A nanobody against mouse SLAM family member 6

A methionine, with its flexible, greasy side chain, lies in a loop beside a sheet of strands in the Ig-like V-type domain of mouse SLAM family member 6. That loop and sheet formed the site for this nanobody. All structures and changes in binding described here came from computer prediction, with no laboratory measurement.

Target sequence: SSDPQLMNGVLGESAVLPLKLPAGKIANIIIWNYEWEASQVTALVINLSNPESPQIMNTDVKKRLNITQSYSLQISNLTMADTGSYTAQITTKDS

Starting nanobody: DVQLVESGGGLVQPGGSLRLSCAASESIYKNKVIAWYRQGPGEQRELVAVIASDGEELYADSVKGRFTISRDNAKNMVYLLMSNLRPEDTAVYYCNRASNSPWGQGTQVTVSS

Predicted structure:
Amino acid sequence: SSDPQLMNGVLGESAVLPLKLPAGKIANIIIWNYEWEASQVTALVINLSNPESPQIMNTDVKKRLNITQSYSLQISNLTMADTGSYTAQITTKDS
Amino acid sequence: DVQLVESGGGLVQPGGSLRLSCAASESIYKNKVIAWYRQGPGEQRELVAVIASDGEELYADSVKGRFTISRDNAKNMVYLLMSNLRPEDTAVYYCNRASNSPWGQGTQVTVSS
Repeated sequence: SSDPQLMNGVLGESAVLPLKLPAGKIANIIIWNYEWEASQVTALVINLSNPESPQIMNTDVKKRLNITQSYSLQISNLTMADTGSYTAQITTKDS
Repeated sequence: DVQLVESGGGLVQPGGSLRLSCAASESIYKNKVIAWYRQGPGEQRELVAVIASDGEELYADSVKGRFTISRDNAKNMVYLLMSNLRPEDTAVYYCNRASNSPWGQGTQVTVSS
């Protein structure tokens, strides 16, 4: 886990929320979550069991979400409705 | 938020099998990702398996090949079939939307000879 970081966006632009992978670990499953006013929903699930063919499950809750090549979370066309806490849950592999 | 209730845990010997159930109070599995988590003694809660609305499955490496997640939309149920159980699988198991809606009480699985 890591401490939360405050990030500010500009309405109508994109924001990239970086993925923080613990040193020496290989990511297996990444779940990006979104929380606002005590409601938490899954934004994206990324399966890296086969890193040459990643599987990405995007949920209906936040449709303007994508991932970067480094699996950071990208939010396009920001609105005030995107305010909230974004966290990544990472399951790792043995090296 | 939909209420999810876990059941099916128990005491089992190493190598045994159990099927855990995750019951929903209403139809919640359309377009939702459901996951199983577990928390062992003195450990943090960890992700075990995920099932997407289209049936795609994801597993933690520690359970891959031994556990199977599935769902039955007609019954509003998600299942975790656990096979070839080991003592390190001992934990309280929780199901949730893969975003931590309110946690249920969980269901205890104890693997001991």

Residues are numbered sequentially along each chain, without an antibody numbering scheme. At the start, the nanobody's CDR2 residues V50, E56 and L58 covered a patch formed by target V45, N47 and the methionine, M57. Framework L47 rested on target I29 and I31, CDR1 V33 met target T59, and CDR3 reached target Q40 and T42. Each variant was made from, and compared with, the best design so far, called the parent sequence. All replacements were in the nanobody.

The first variant combined V50->K in CDR2 with S99->G in CDR3 and was a poorer predicted binder. V50 had lain against target V45, and S99 against target Q40. The variant could not be placed reliably on the target. Burying a charged lysine beside a valine could be costly, though its effect was not separated from the glycine's.

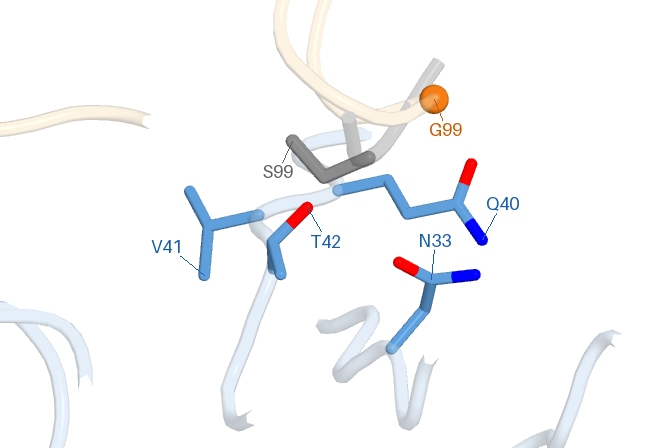
S99->G overlaid on the earlier pose near target N33, Q40, V41 and T42, with the old side chain gray, the new one orange and target residues blue. Each close-up shows one of several predicted models, with close polar atoms joined by dashes; the text counts only contacts that most of the models share.

With L58->Q alone, predicted affinity was lower. This CDR2 leucine had contacted target V45, N47 and M57, and the glutamine version had no dependable binding pose. Glutamine is similar in size but ends in a polar amide, which suggests that the patch favored a nonpolar partner.

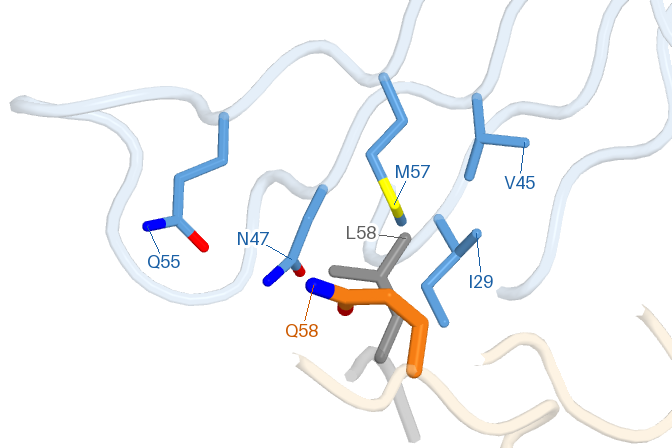
L58->Q with target I29, V45, N47, Q55 and M57.

N31->S in CDR1 left predicted binding about the same. Neither asparagine nor serine made consistent contact with the target, so there was probably little to gain or lose. The parent sequence was kept.

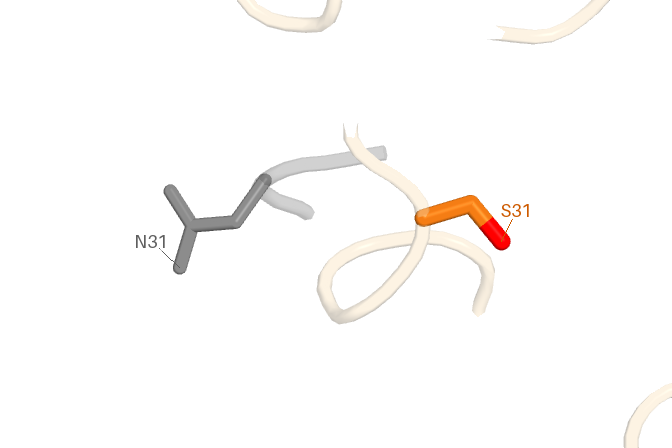
N31->S, with the old binder overlaid on the new pose and no target residue close enough to draw.

The E56->Y variant, altered in CDR2, was predicted to bind worse. Glutamate had leaned on target M57, whereas tyrosine left the pose uncertain. Aromatic rings often pair well with methionine, but a rigid ring may not have fitted here.

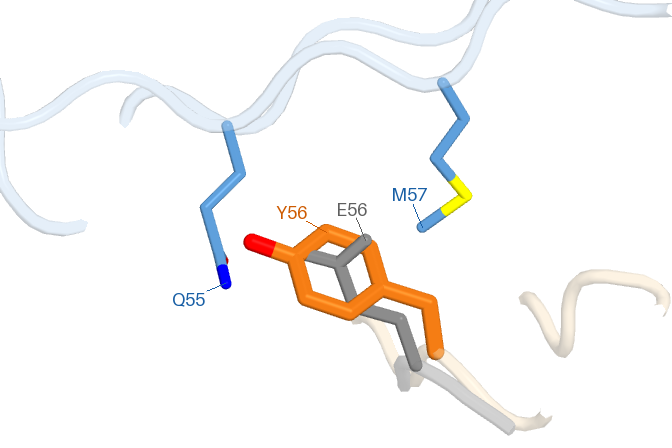
E56->Y overlaid on the earlier pose beside target Q55 and M57.

N100->F in CDR3 gave a better predicted binder. Asparagine had only grazed target Q40, while phenylalanine lay against target N33, Q40 and V41. A broad ring can cover both a valine and the flat amides of polar residues, and this apparently outweighed the loss of a backbone hydrogen bond from binder A98 to target T42. This variant became the parent sequence.

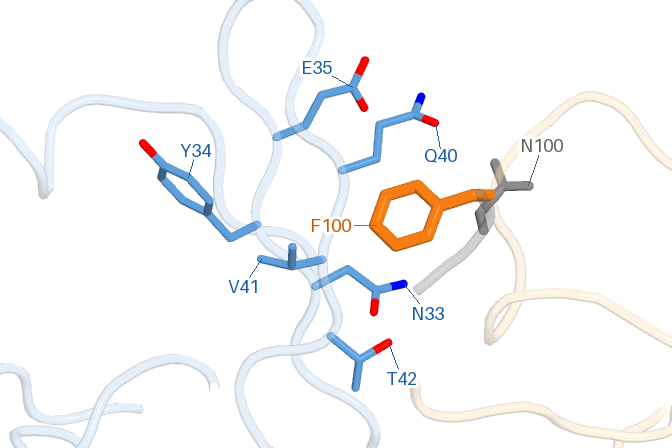
N100->F among target N33, Y34, E35, Q40, V41 and T42.

Pairing V33->I in CDR1 with F100->R made predicted affinity much lower. In the parent sequence V33 touched target T42 and T59, and F100 occupied its new patch. No trustworthy pose remained. Exchanging the ring for a flexible, charged chain was a plausible cause, although the larger isoleucine could also have contributed.

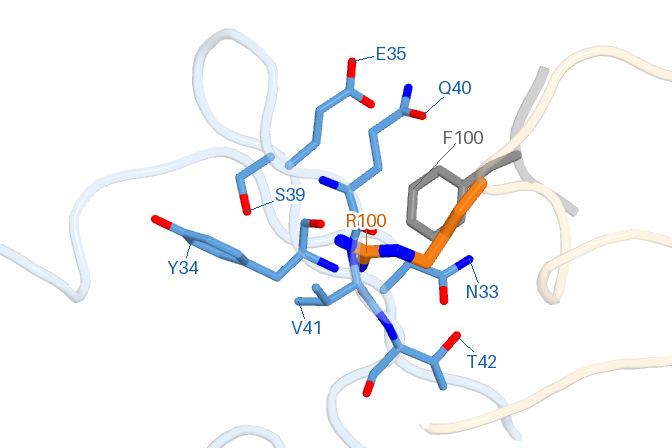
F100->R overlaid on the earlier pose near target N33, E35, Q40 and V41.

A variant carrying A98->R and F100->W, both in CDR3, was predicted to bind far worse. A98 had sat against target I31, with its backbone hydrogen-bonded to target N33, which F100 also touched. The variant found no convincing pose. Both replacements added bulk, so either might have crowded the loop away from the strands.

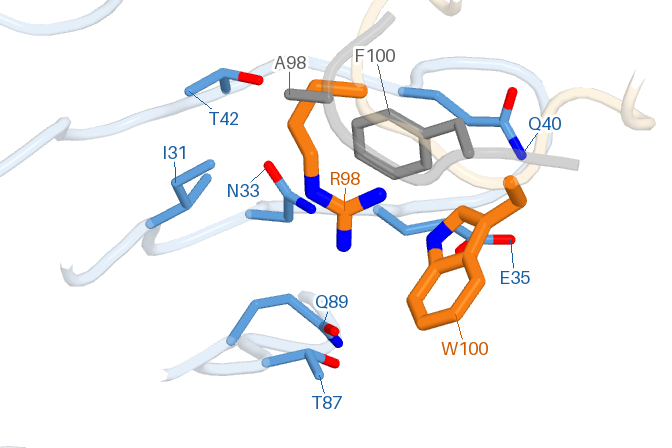
A98->R and F100->W overlaid on the earlier pose near target I31, N33, E35, Q40 and Q89.

E56->R together with A98->H produced a much poorer predicted binder. The first reversed the charge beside target M57, and the second put a ring where a methyl group had met target I31. With the pose unresolved, neither could be singled out, though crowding at position 98 was again possible.

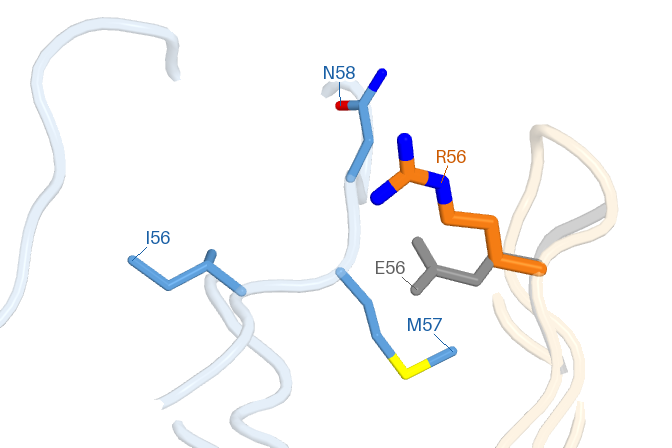
E56->R overlaid on the earlier pose beside target I56, M57 and N58.

For V50->I with S99->F, predicted affinity was essentially unchanged. V50 had by now only brushed target V45 and M57, while isoleucine settled against target I31 and M57. Phenylalanine rested on target Q89, which serine had scarcely reached. Both larger side chains were accommodated, but their added contact brought no net gain, and neither was retained.

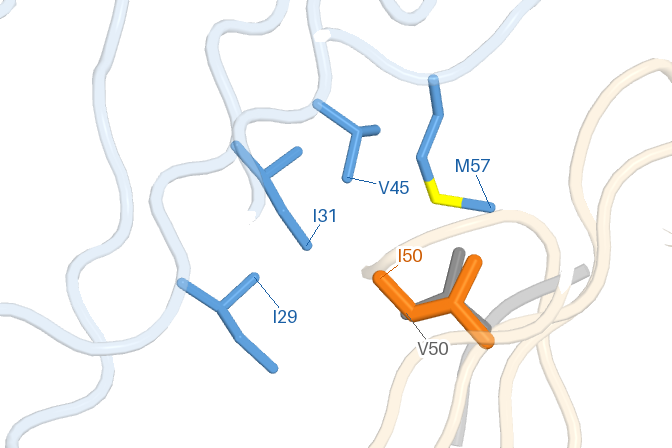
V50->I with target I29, I31, V45 and M57.

The combination of S53->R in CDR2 with A98->Q and S101->G in CDR3 was predicted to bind much worse, and its pose was unreliable. Neither serine had been in steady contact with the target, whereas A98 had engaged target I31 and N33. That made the longer glutamine the likeliest suspect, although the other replacements could have altered loop shape.

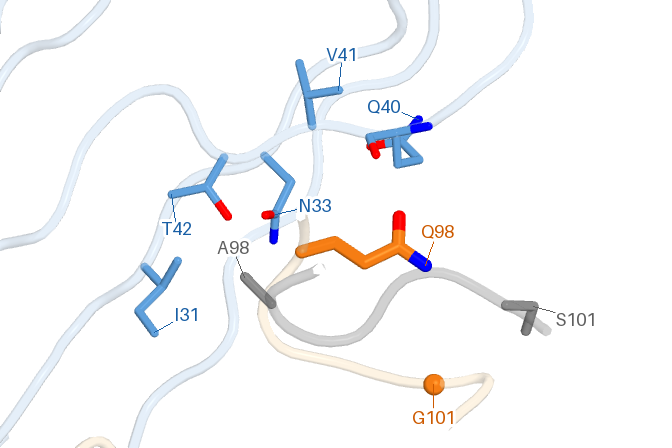
A98->Q and S101->G with target I31, N33, Q40, V41 and T42.

A52->F and Y59->L, both in CDR2, made a far better predicted binder. Alanine had hardly reached target M57, but phenylalanine covered both it and target V45, a natural match between a ring and nonpolar side chains. Position 59 only skimmed target I29 before and after. Elsewhere, framework D61 gained a salt bridge to target K93. The contacts pointed toward F52, but the replacements were not tested separately, and both entered the parent sequence.

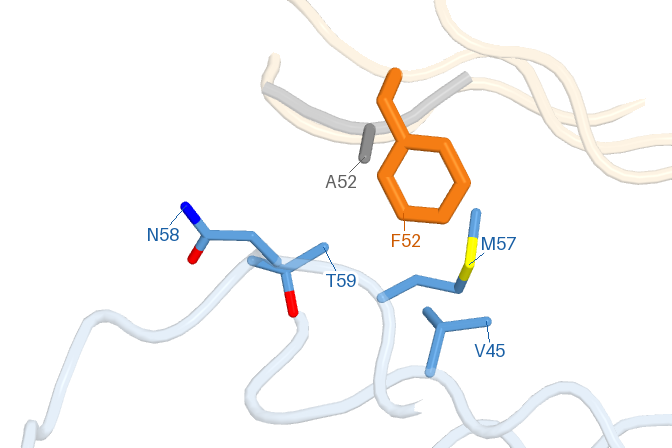
A52->F beside target V45, M57, N58 and T59.

With F52->L, L58->V and S99->L, the next variant was a comparable predicted binder. L52 held target M57 but let go of V45, and V58 kept the leucine's contacts with target I29, N47 and M57. L99 traded a hydrogen bond to target Q89 for packing against it. Binder E56 gained a hydrogen bond to target Q55, while binder L47 lost target I31 and binder K64 lost its hydrogen bond to target S49. Gains and losses may have balanced, and the parent sequence stayed.

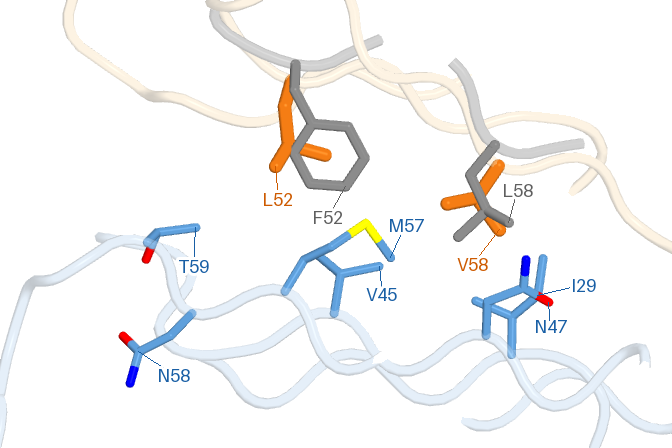
L58->V and F52->L with target I29, V45, N47, M57, N58 and T59.

Predicted affinity was far lower for F52->Y, S99->G and F100->L together. Tyrosine kept target V45 and M57, added N58 and T59, and hydrogen-bonded to the target backbone at M57 and N58. L100 touched the same residues as F100. However, glycine gave up the hydrogen bond to target Q89, and the salt bridge from binder D61 to target K93 disappeared. The contacts did not clearly explain so large a drop, though leucine may have covered its patch less fully than a ring.

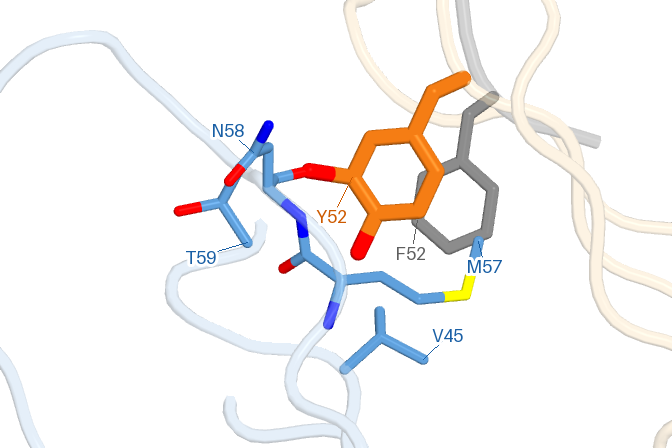
F52->Y beside target V45, M57, N58 and T59.

L58->R with F100->G gave a much poorer predicted binder that had no well-defined pose. A charge replaced the leucine lying on target I29, N47 and M57, and the side chain covering target N33, Q40 and V41 was removed entirely. Two nonpolar anchors were probably disturbed at once.

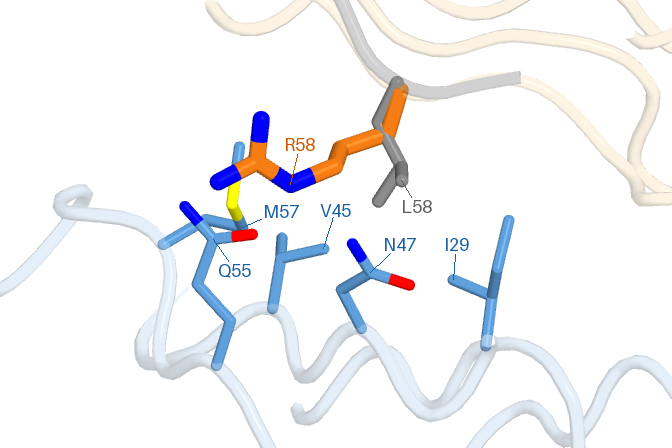
L58->R overlaid on the earlier pose near target I29, V45, N47, Q55 and M57.

The variant with S53->P, A98->T and S99->G was predicted to bind better. Threonine kept alanine's backbone hydrogen bond to target N33 and added one to target Q89. It also packed against target I31 and T42 and made further hydrogen bonds to N33 and T42. Its compact side chain, with both a methyl and a hydroxyl, seemed well suited to this mixed surface. G99 lost serine's hydrogen bond to target Q89, and position 53 remained out of steady contact. Proline and glycine may still have helped shape their loops, so T98 could not take sole credit. All three joined the parent sequence.

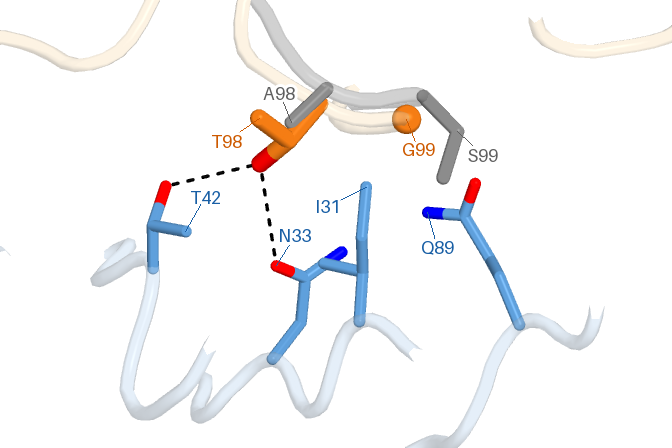
A98->T and S99->G with target I31, N33, T42 and Q89.

S101->R in CDR3 made no appreciable difference to predicted affinity. Both side chains merely brushed target Q40, suggesting a position at the rim with room to spare. The replacement was not kept.

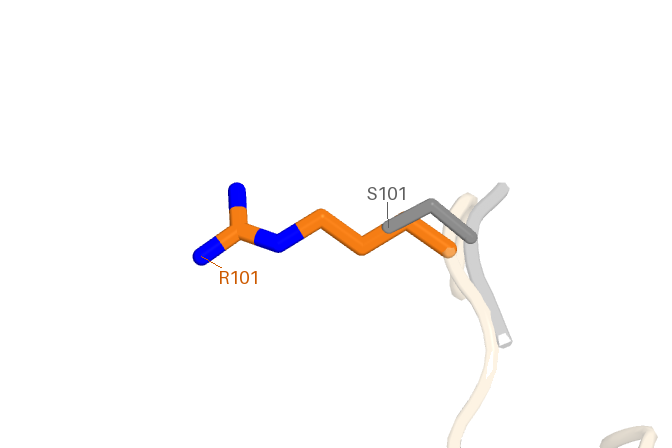
S101->R, with no target residue close enough to draw.

Combining I34->M in CDR1 with F52->L and F100->P yielded a far poorer predicted binder. Position 34 had no steady target contact either way, and L52 kept target M57 while losing V45 and N58. F100 had spanned target N33, Y34, E35, Q40 and V41, but proline only grazed E35 and Q40. Binder T98 also lost its packing on target T42 and its backbone hydrogen bonds to target N33 and Q89, although binder E56 gained a hydrogen bond to target Q55. Since L52 had been tolerated in another combination, proline was the likelier cause, perhaps through both lost coverage and a distorted CDR3.

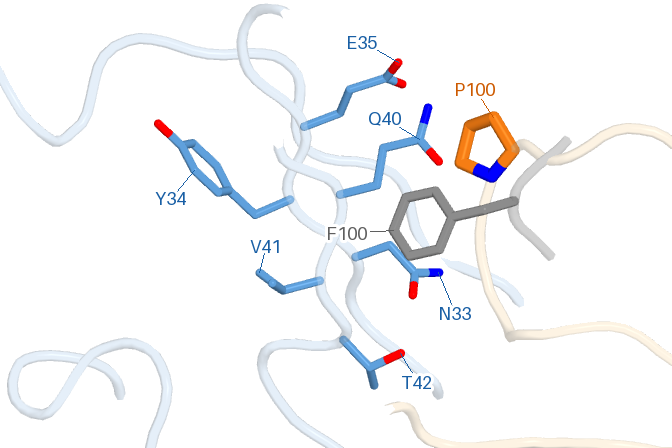
F100->P with target N33, Y34, E35, Q40, V41 and T42.

The best design overall carried A52->F, S53->P, Y59->L, A98->T, S99->G and N100->F. It was a far better predicted binder than the starting nanobody, and its interface was modelled with confidence.

Final nanobody: DVQLVESGGGLVQPGGSLRLSCAASESIYKNKVIAWYRQGPGEQRELVAVIFPDGEELLADSVKGRFTISRDNAKNMVYLLMSNLRPEDTAVYYCNRTGFSPWGQGTQVTVSS

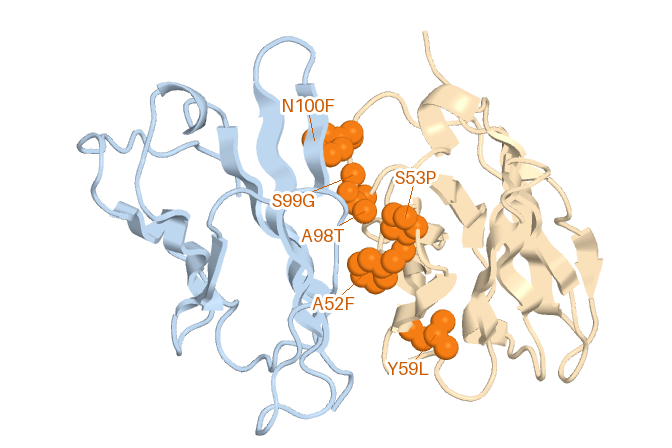
The final complex, with the target pale blue, the binder pale orange and side chains that differ from the start as orange spheres.

Taken together, the predictions favored nonpolar cover on two target patches, with hydrogen bonds between them. Around target M57, V45 and I29, they favored phenylalanine at binder position 52 and leucine at 58, with leucine and valine respectively tolerated in one combination. Over target N33, Q40 and V41, they favored phenylalanine at binder position 100. Every variant that replaced it was predicted to bind far worse, though each carried other changes too. Between the patches, binder position 98 suited a small residue, with threonine in the best design.

Binder V33, L47 and E56 supplied supporting packing in the final model. Hydrogen bonds ran from binder Y37 to target Q89, binder D61 to target N28 and S49, binder K64 to target S49, and binder R97 to the backbone of target Q40. Binder positions 31, 99 and 101 appeared more permissive. The predictions argued against glutamine at 58 and tyrosine at 56 and, less directly, against a positive charge at 50 or 58, a bulky side chain at 98, or giving up the phenylalanine at 100.